# Reading an antibody interface on a Rieske protein

The starting design is an antibody Fv that sits against loops and neighbouring strands of a Rieske (2Fe-2S) protein from Paenibacillus.

Target: MKRYLVAKSSDLPEGGRKLADVNGVQIGLFRLGEDYYAWRNMCPHMAAPACRGEVCGTRLPSMVYEYDYGMEGQVLRCPWHGWEFDLRTGRHLVDANVKLIGYKVETEQDQIYVWAP

Starting design: VH: QVQLVQSGAEVKKPGASVKVSCRASGYTGRYSGYSWVRQAPGQGLEWMGWIFPSTDYSDYSQKLQGRVTMTTDTSTNTVYMELRTLQSDDTAVYYCARESAPPPPSPPDESEEVWGQGTTVTVSS VL: DVVMTQSPLSLPVTLGQPASISCRSSQSLDDKDFPTILNWFQQGPGQSPRRLIYKVSNRDSGVPDRFSGSGSGTDFTLKISRVEAEDVGVYYCMQMWGGKFTFGGGTKVEIK

Modelled complex:
Amino acid sequence: MKRYLVAKSSDLPEGGRKLADVNGVQIGLFRLGEDYYAWRNMCPHMAAPACRGEVCGTRLPSMVYEYDYGMEGQVLRCPWHGWEFDLRTGRHLVDANVKLIGYKVETEQDQIYVWAP
Amino acid sequence: QVQLVQSGAEVKKPGASVKVSCRASGYTGRYSGYSWVRQAPGQGLEWMGWIFPSTDYSDYSQKLQGRVTMTTDTSTNTVYMELRTLQSDDTAVYYCARESAPPPPSPPDESEEVWGQGTTVTVSS
Amino acid sequence: DVVMTQSPLSLPVTLGQPASISCRSSQSLDDKDFPTILNWFQQGPGQSPRRLIYKVSNRDSGVPDRFSGSGSGTDFTLKISRVEAEDVGVYYCMQMWGGKFTFGGGTKVEIK
């Protein structure tokens, strides 16, 4: 495992993302509040570029005649088939056995690092 | 049942551009991916690139990078492929293909892939 | 780019007999963290292509079970257990690596 510098915090605004090539693997780095999350740019469904998808909210469970929308800014939606993942955990919102491949993120002052092989 | 209808055949001179359309009929939802694939006469298939209408993100084969642009018009369920600076070896049938699948827990083998009928582009002087 | 090499280029077969098509990649398609992306397509005479197999061995909906795919690393195989007349056409493998797809050169299946 090696640590790679992928961004400065000053270059990554709230709710922002940055795609980086880390040792031949594309990784999406996402900022949510004071925390950062790194996911491989590969949807577990069919390998679409998941980190190129919309960061959004999702429809929540509700009564049949109701529409509840939540988790704004916390959902990554794959651009191909619309699979939705929790940006904090990488887990698919409906089937928790399905998840994005994640990487450990470290910050030192204004520098953001990702641990990868 | 989604069907893909492509624009008609085109004849172009070297150096020109061509823009081929691919319209999806039926209900398509906004989350799907399209690929463009071409086939020169008597030759095999060549992947050109793909585009995702939900985000308008596209990516292209290394060979065609810089000469091809793919765009969408979600109001008409149409994707476009434009190939610039045409040469005679760009003569081919151009196909669009669309894939979608239901969200989990549906198995991946329930995906639906459809291809357009193809658009013949002839580049001759 | 990853180069895909198919063999044979032409495959005459007898109806009811098995057929086997090989596809070899210029680099390993194994990924320790993700399933291998290697698909098979069929193109009948005068027709648009269609996908038969995705992710090495998964049949698409409506594809007869006489079609099967296998392989790993650099070597992949499409098998037809009993060739039928409707199986005539050209078969292509296709891989994805680093967000880029490449097709093999094709294998023409004919009834002899």

HC and LC mark the binder's heavy and light chains, each numbered sequentially; residues without either label belong to the target. All structures and binding effects here are computed, and no binder has been made or tested.

HC Trp50 and HC Phe52 pack against Pro49 and Trp80, while HC Ser32 and HC Glu99 hydrogen-bond to Trp80. The light chain covers the stretch from Met42 to Ala47, along with Ile101. Salt bridges join HC Arg30 to Glu54 and LC Asp31 to Arg40. Each variant is made from, and compared with, the incumbent, meaning the best design so far.

## 1. HC Gly33Ser + HC Pro103Leu

Does this pair give the target a stronger partner than the starting design?

Prediction: No, a weaker one. In CDR-H1, HC Gly33 only grazes Trp80, whereas serine packs against it and forms a hydrogen bond. HC position 103, in CDR-H3, makes no steady contact as either residue. The HC Pro108 backbone gains a hydrogen bond to His45, but LC Lys55 loses its own, and HC Glu99 leaves His81. Either mutation could be unsettling the loops. The starting design stays.

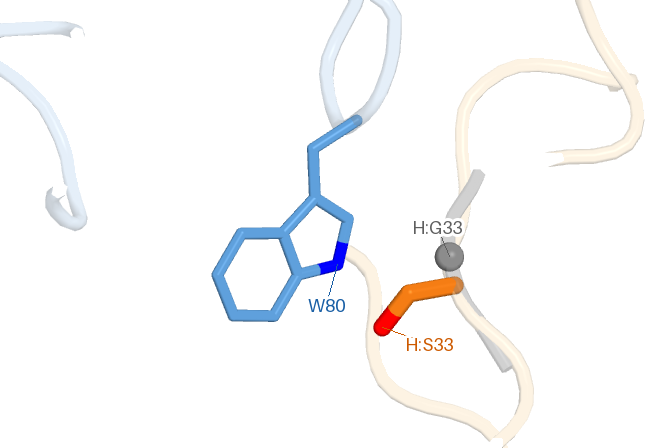
HC Gly33Ser beside Trp80, with the old side chain gray, the new one orange and target residues blue. Dashes in these pictures mark polar contacts in a single prediction; only those that persist from model to model count as bonds in the text.

## 2. HC Trp50Lys

Is this variant going to bind the target worse?

Prediction: Yes, worse. The CDR-H2 tryptophan packs on both Pro49 and Trp80; lysine keeps only Trp80. HC Phe52 picks up Ala48, but a flexible, charged chain is probably a poor substitute for a broad ring on this nonpolar patch. The tryptophan is retained.

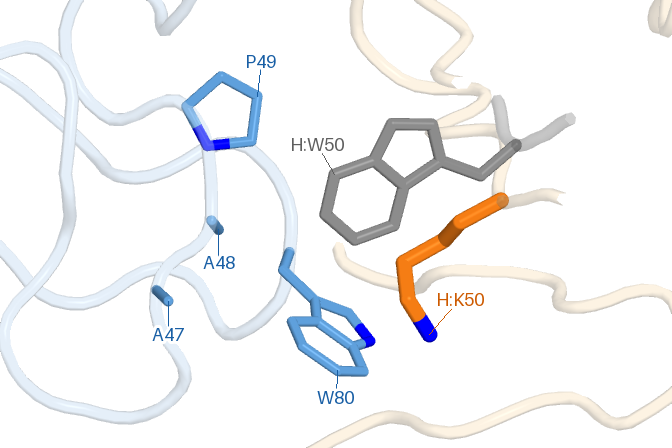
HC Trp50Lys with Ala47, Ala48, Pro49 and Trp80.

## 3. HC Tyr31Asp + HC Ser111Leu

Is this pair beneficial, detrimental or neutral?

Prediction: Beneficial. In CDR-H1, tyrosine's hydrogen bonds to Glu54 and Arg77 and its packing on Arg77 give way to an aspartate salt bridge with Arg77. Contact with His81 and Gly82 survives. In CDR-H3, leucine reaches His45, Met46 and His81, where serine has no steady contact. Charge pairing and added nonpolar burial are both plausible contributors, and their effects cannot be separated. This variant becomes the incumbent.

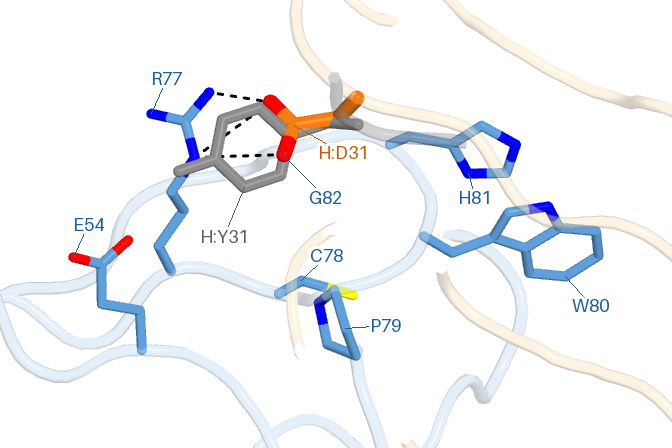
HC Tyr31Asp with Glu54 and the target stretch from Arg77 to Gly82.

## 4. HC Thr55Val

What is the verdict: tighter, looser or the same binding?

Prediction: Tighter. The CDR-H2 threonine packs on Gly53, and valine adds Pro79. The two side chains are similar in shape, but valine has a methyl in place of the hydroxyl, which likely suits the nonpolar proline ring. The mutation is carried forward.

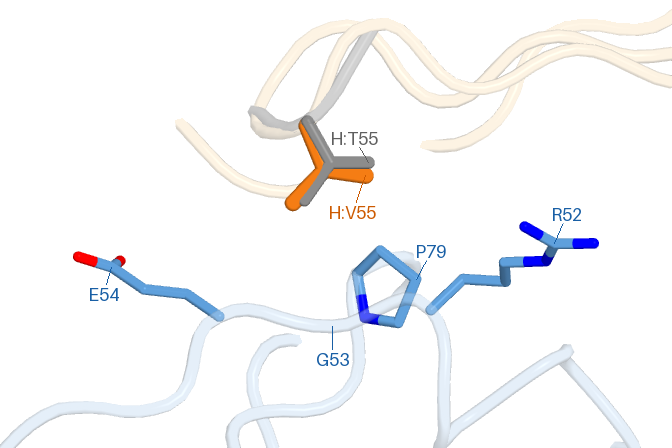
HC Thr55Val near Arg52, Gly53, Glu54 and Pro79.

## 5. HC Arg30Lys

If we introduce this mutation, should we expect the binder to improve?

Prediction: No, expect no meaningful change. In this incumbent's model, the CDR-H1 arginine lacks its Glu54 salt bridge and lies near the like-charged Arg77. Lysine makes no steady contact, so apparently little is lost or relieved. Arginine stays.

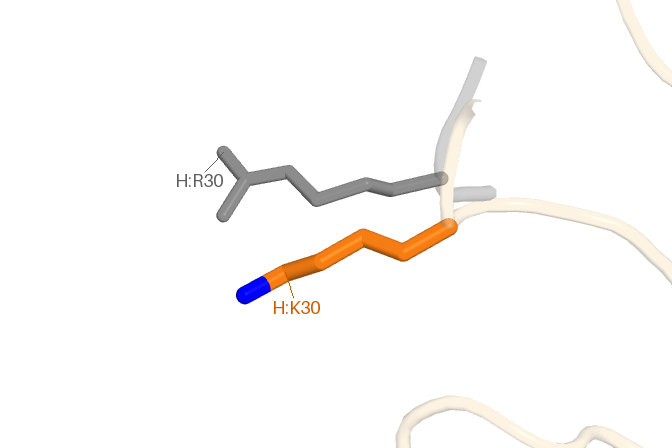
HC Arg30Lys, with no target residue near enough to be shown.

## 6. LC Phe34Gly

Is binding lower or higher after this mutation?

Prediction: Higher. The CDR-L1 phenylalanine packs on Met42, Cys43, Pro44, Ala47 and Ile101, while glycine just brushes Met42 and Ile101. Its neighbours take over, however: LC Pro35 now packs on Met42 and Pro44, and LC Ile37 reaches Met46. Removing the ring, or freeing the backbone, may let the loop settle more comfortably. A side chain with many contacts is not necessarily the best fit. Glycine joins the incumbent.

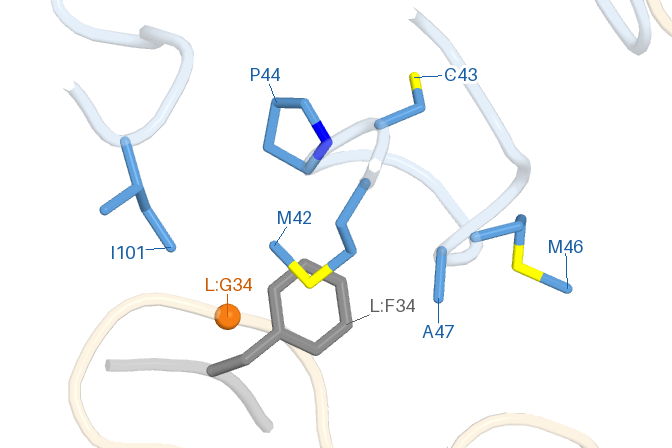
LC Phe34Gly among Met42, Cys43, Pro44, Met46, Ala47 and Ile101.

## 7. HC Arg30Lys

On the current incumbent, does this mutation give the target a stronger partner?

Prediction: No, an equivalent one. This time both arginine and lysine form a salt bridge with Glu54, and both sit near Arg77. Keeping the positive charge seems to preserve attraction and repulsion alike. Arginine is again retained.

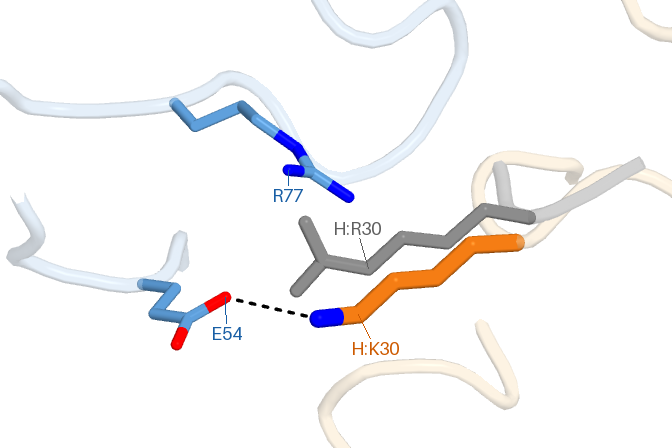
HC Arg30Lys with Glu54 and Arg77.

## 8. LC Asp33Ile + LC Pro35Tyr

Will this variant bind the target worse?

Prediction: Yes, far worse. In CDR-L1, isoleucine packs on Ile101 just as aspartate does, and tyrosine keeps proline's contacts with Met42 and Pro44 while adding Ile101. Elsewhere, HC Phe52 reaches Ala48, HC Pro108 reaches Trp83, and LC Lys55 hydrogen-bonds to the Pro44 backbone. These gains do not explain the decline. Losing the proline's rigidity or the aspartate's charge might, and neither mutation is kept.

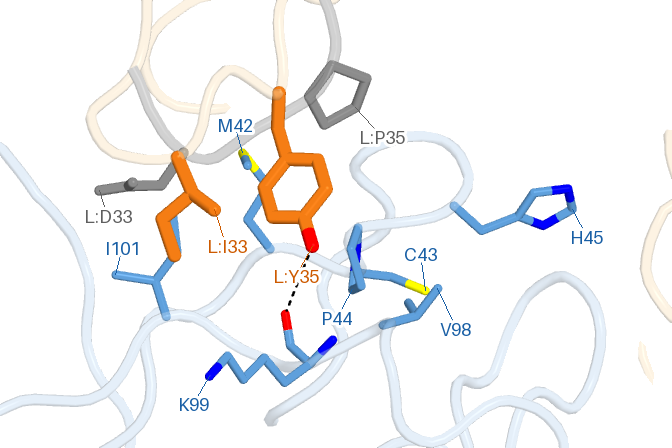
LC Asp33Ile + LC Pro35Tyr near Met42 to His45, Val98, Lys99 and Ile101.

## 9. HC Gly33Phe

Which label fits: beneficial, detrimental or neutral?

Prediction: Strongly detrimental. Phenylalanine packs on Trp80, which glycine hardly reaches, and HC Arg30 gains packing on Arg77. But the backbone hydrogen bond between HC Glu99 and Trp80 disappears, and HC Val55 loses Pro79. The ring probably crowds the pocket holding Trp80. The earlier serine variant is also consistent with limited room here. Glycine stays.

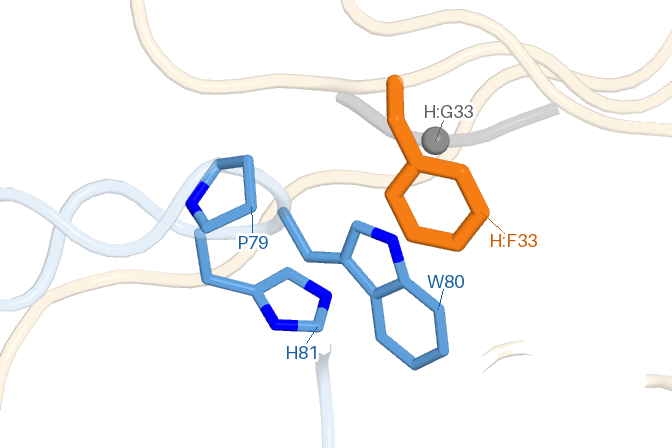
HC Gly33Phe beside Pro79, Trp80 and His81.

## 10. HC Phe52Tyr + LC Asp31Asn

Does this pair make binding tighter, looser or the same?

Prediction: Much looser. In CDR-H2, tyrosine keeps Pro49 and Trp80 but loses Pro79. In CDR-L1, asparagine replaces the Arg40 salt bridge with hydrogen bonds. HC Pro108 gains Trp83, while the HC Arg30 bridge to Glu54 and the HC Glu99 hydrogen bond to Trp80 both vanish. A hydroxyl on a nonpolar patch and a lost charge pair are each plausible causes. The incumbent stands.

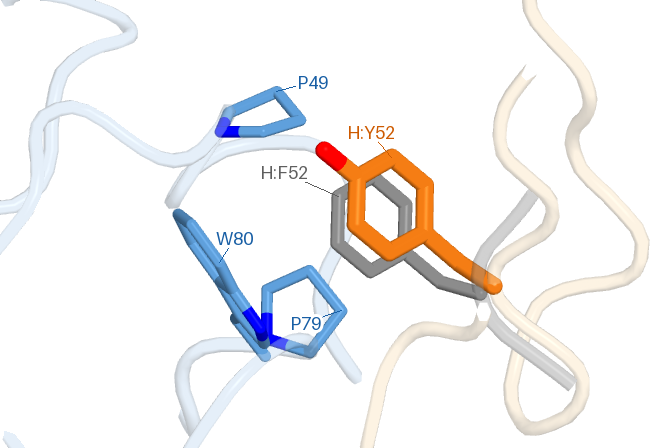
HC Phe52Tyr with Pro49, Pro79 and Trp80.

## 11. HC Pro104Asp + LC Pro35His

Should we expect these mutations to improve the binder?

Prediction: No, expect a steep decline. HC position 104, in CDR-H3, has no steady contact before or after. In CDR-L1, histidine holds Pro44 but gives up proline's packing on Met42. HC Trp50 and HC Phe52 gain Ala48, and HC Leu111 picks up His45 again. Both mutations remove a proline, so altered loop shape is a possible cause. LC Pro35 is replaced in this variant and in variant 8, which suggests it matters without isolating it. Both prolines stay.

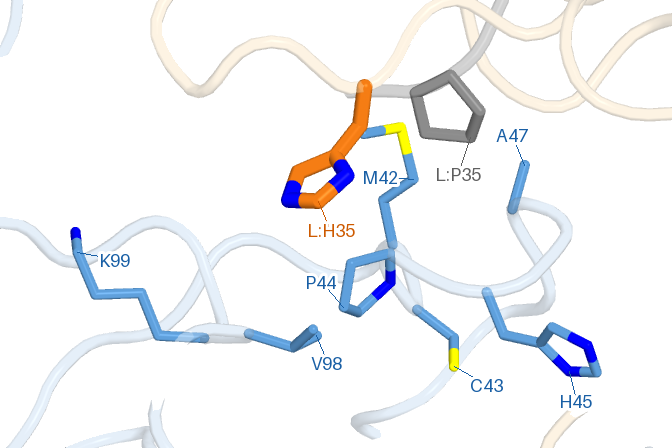
LC Pro35His near Met42 to His45, Ala47, Val98 and Lys99.

## 12. HC Ala101His

Does this mutation leave binding lower or higher?

Prediction: Neither; essentially the same. The CDR-H3 alanine now only skims His81, and histidine lightly brushes His45, His81 and Trp83. HC Arg30 gains packing on Arg77. There seems to be room for the larger residue, but little for it to grip. Alanine is kept.

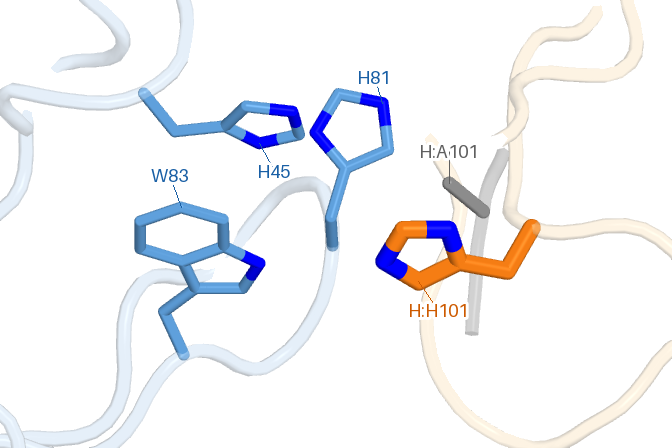
HC Ala101His with His45, His81 and Trp83.

## 13. HC Glu99Met + LC Tyr54Trp

Would this pair give the target a stronger partner than the incumbent?

Prediction: No, a much weaker one. In CDR-H3, methionine packs on Trp80 and His81, but glutamate's backbone hydrogen bond with Trp80 is gone. At the LC framework position, tryptophan packs on Met46 as tyrosine does. HC Pro108 gains Trp83 and HC Leu111 gains His45, while HC Ser32 loses its backbone bond to Trp80 and HC Val55 loses Pro79. Extra packing seems a poor trade for those hydrogen bonds, though either mutation could be responsible. Neither is carried forward.

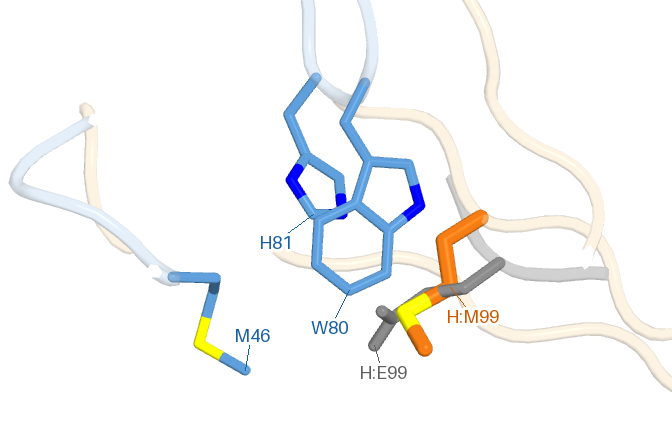
HC Glu99Met with Met46, Trp80 and His81.

## 14. HC Ser32Asn

Is this variant going to bind worse than the incumbent?

Prediction: No, about equally. Both residues make the same backbone-to-backbone hydrogen bond from CDR-H1 to Trp80. That bond needs no side chain, which probably explains the tolerance. Serine stays.

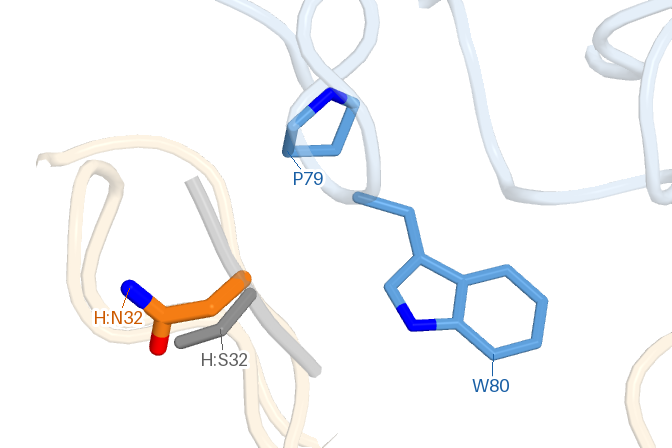
HC Ser32Asn beside Pro79 and Trp80.

## The final design

The best design is variant 6, carrying HC Tyr31Asp + HC Thr55Val + HC Ser111Leu + LC Phe34Gly. It is predicted to bind far better than the starting design, and its interface is modelled with confidence.

Final design: VH: QVQLVQSGAEVKKPGASVKVSCRASGYTGRDSGYSWVRQAPGQGLEWMGWIFPSVDYSDYSQKLQGRVTMTTDTSTNTVYMELRTLQSDDTAVYYCARESAPPPPSPPDELEEVWGQGTTVTVSS VL: DVVMTQSPLSLPVTLGQPASISCRSSQSLDDKDGPTILNWFQQGPGQSPRRLIYKVSNRDSGVPDRFSGSGSGTDFTLKISRVEAEDVGVYYCMQMWGGKFTFGGGTKVEIK

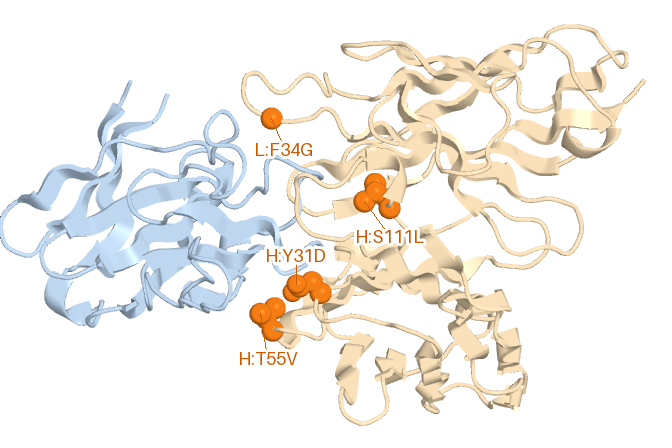
The whole final complex, with the target pale blue, the binder pale orange and side chains that differ from the start as orange spheres.

## What this target wants from a binder

Around Pro49, Pro79 and Trp80, the predictions favor aromatic and nonpolar packing from HC Trp50, HC Phe52 and HC Val55. They favor glycine at HC 33 and intact hydrogen bonds from HC Ser32 and HC Glu99 to Trp80.

Along Met42 to Ala47, they favor glycine at LC 34, with LC Pro35 and LC Ile37 doing the packing and LC Tyr54 and LC Lys55 against Met46. The preferred design also pairs HC Asp31 with Arg77 and LC Asp31 with Arg40, and rests HC Leu111 on His81, although none of these is varied alone. HC 30 accepts arginine or lysine, HC 32 serine or asparagine, and HC 101 alanine or histidine.

The predictions argue against lysine at HC 50 and bulk at HC 33, and suggest caution in replacing loop prolines. Above all, avoid adding contacts at the expense of the hydrogen bonds to Trp80: every variant that loses one is predicted to bind far worse.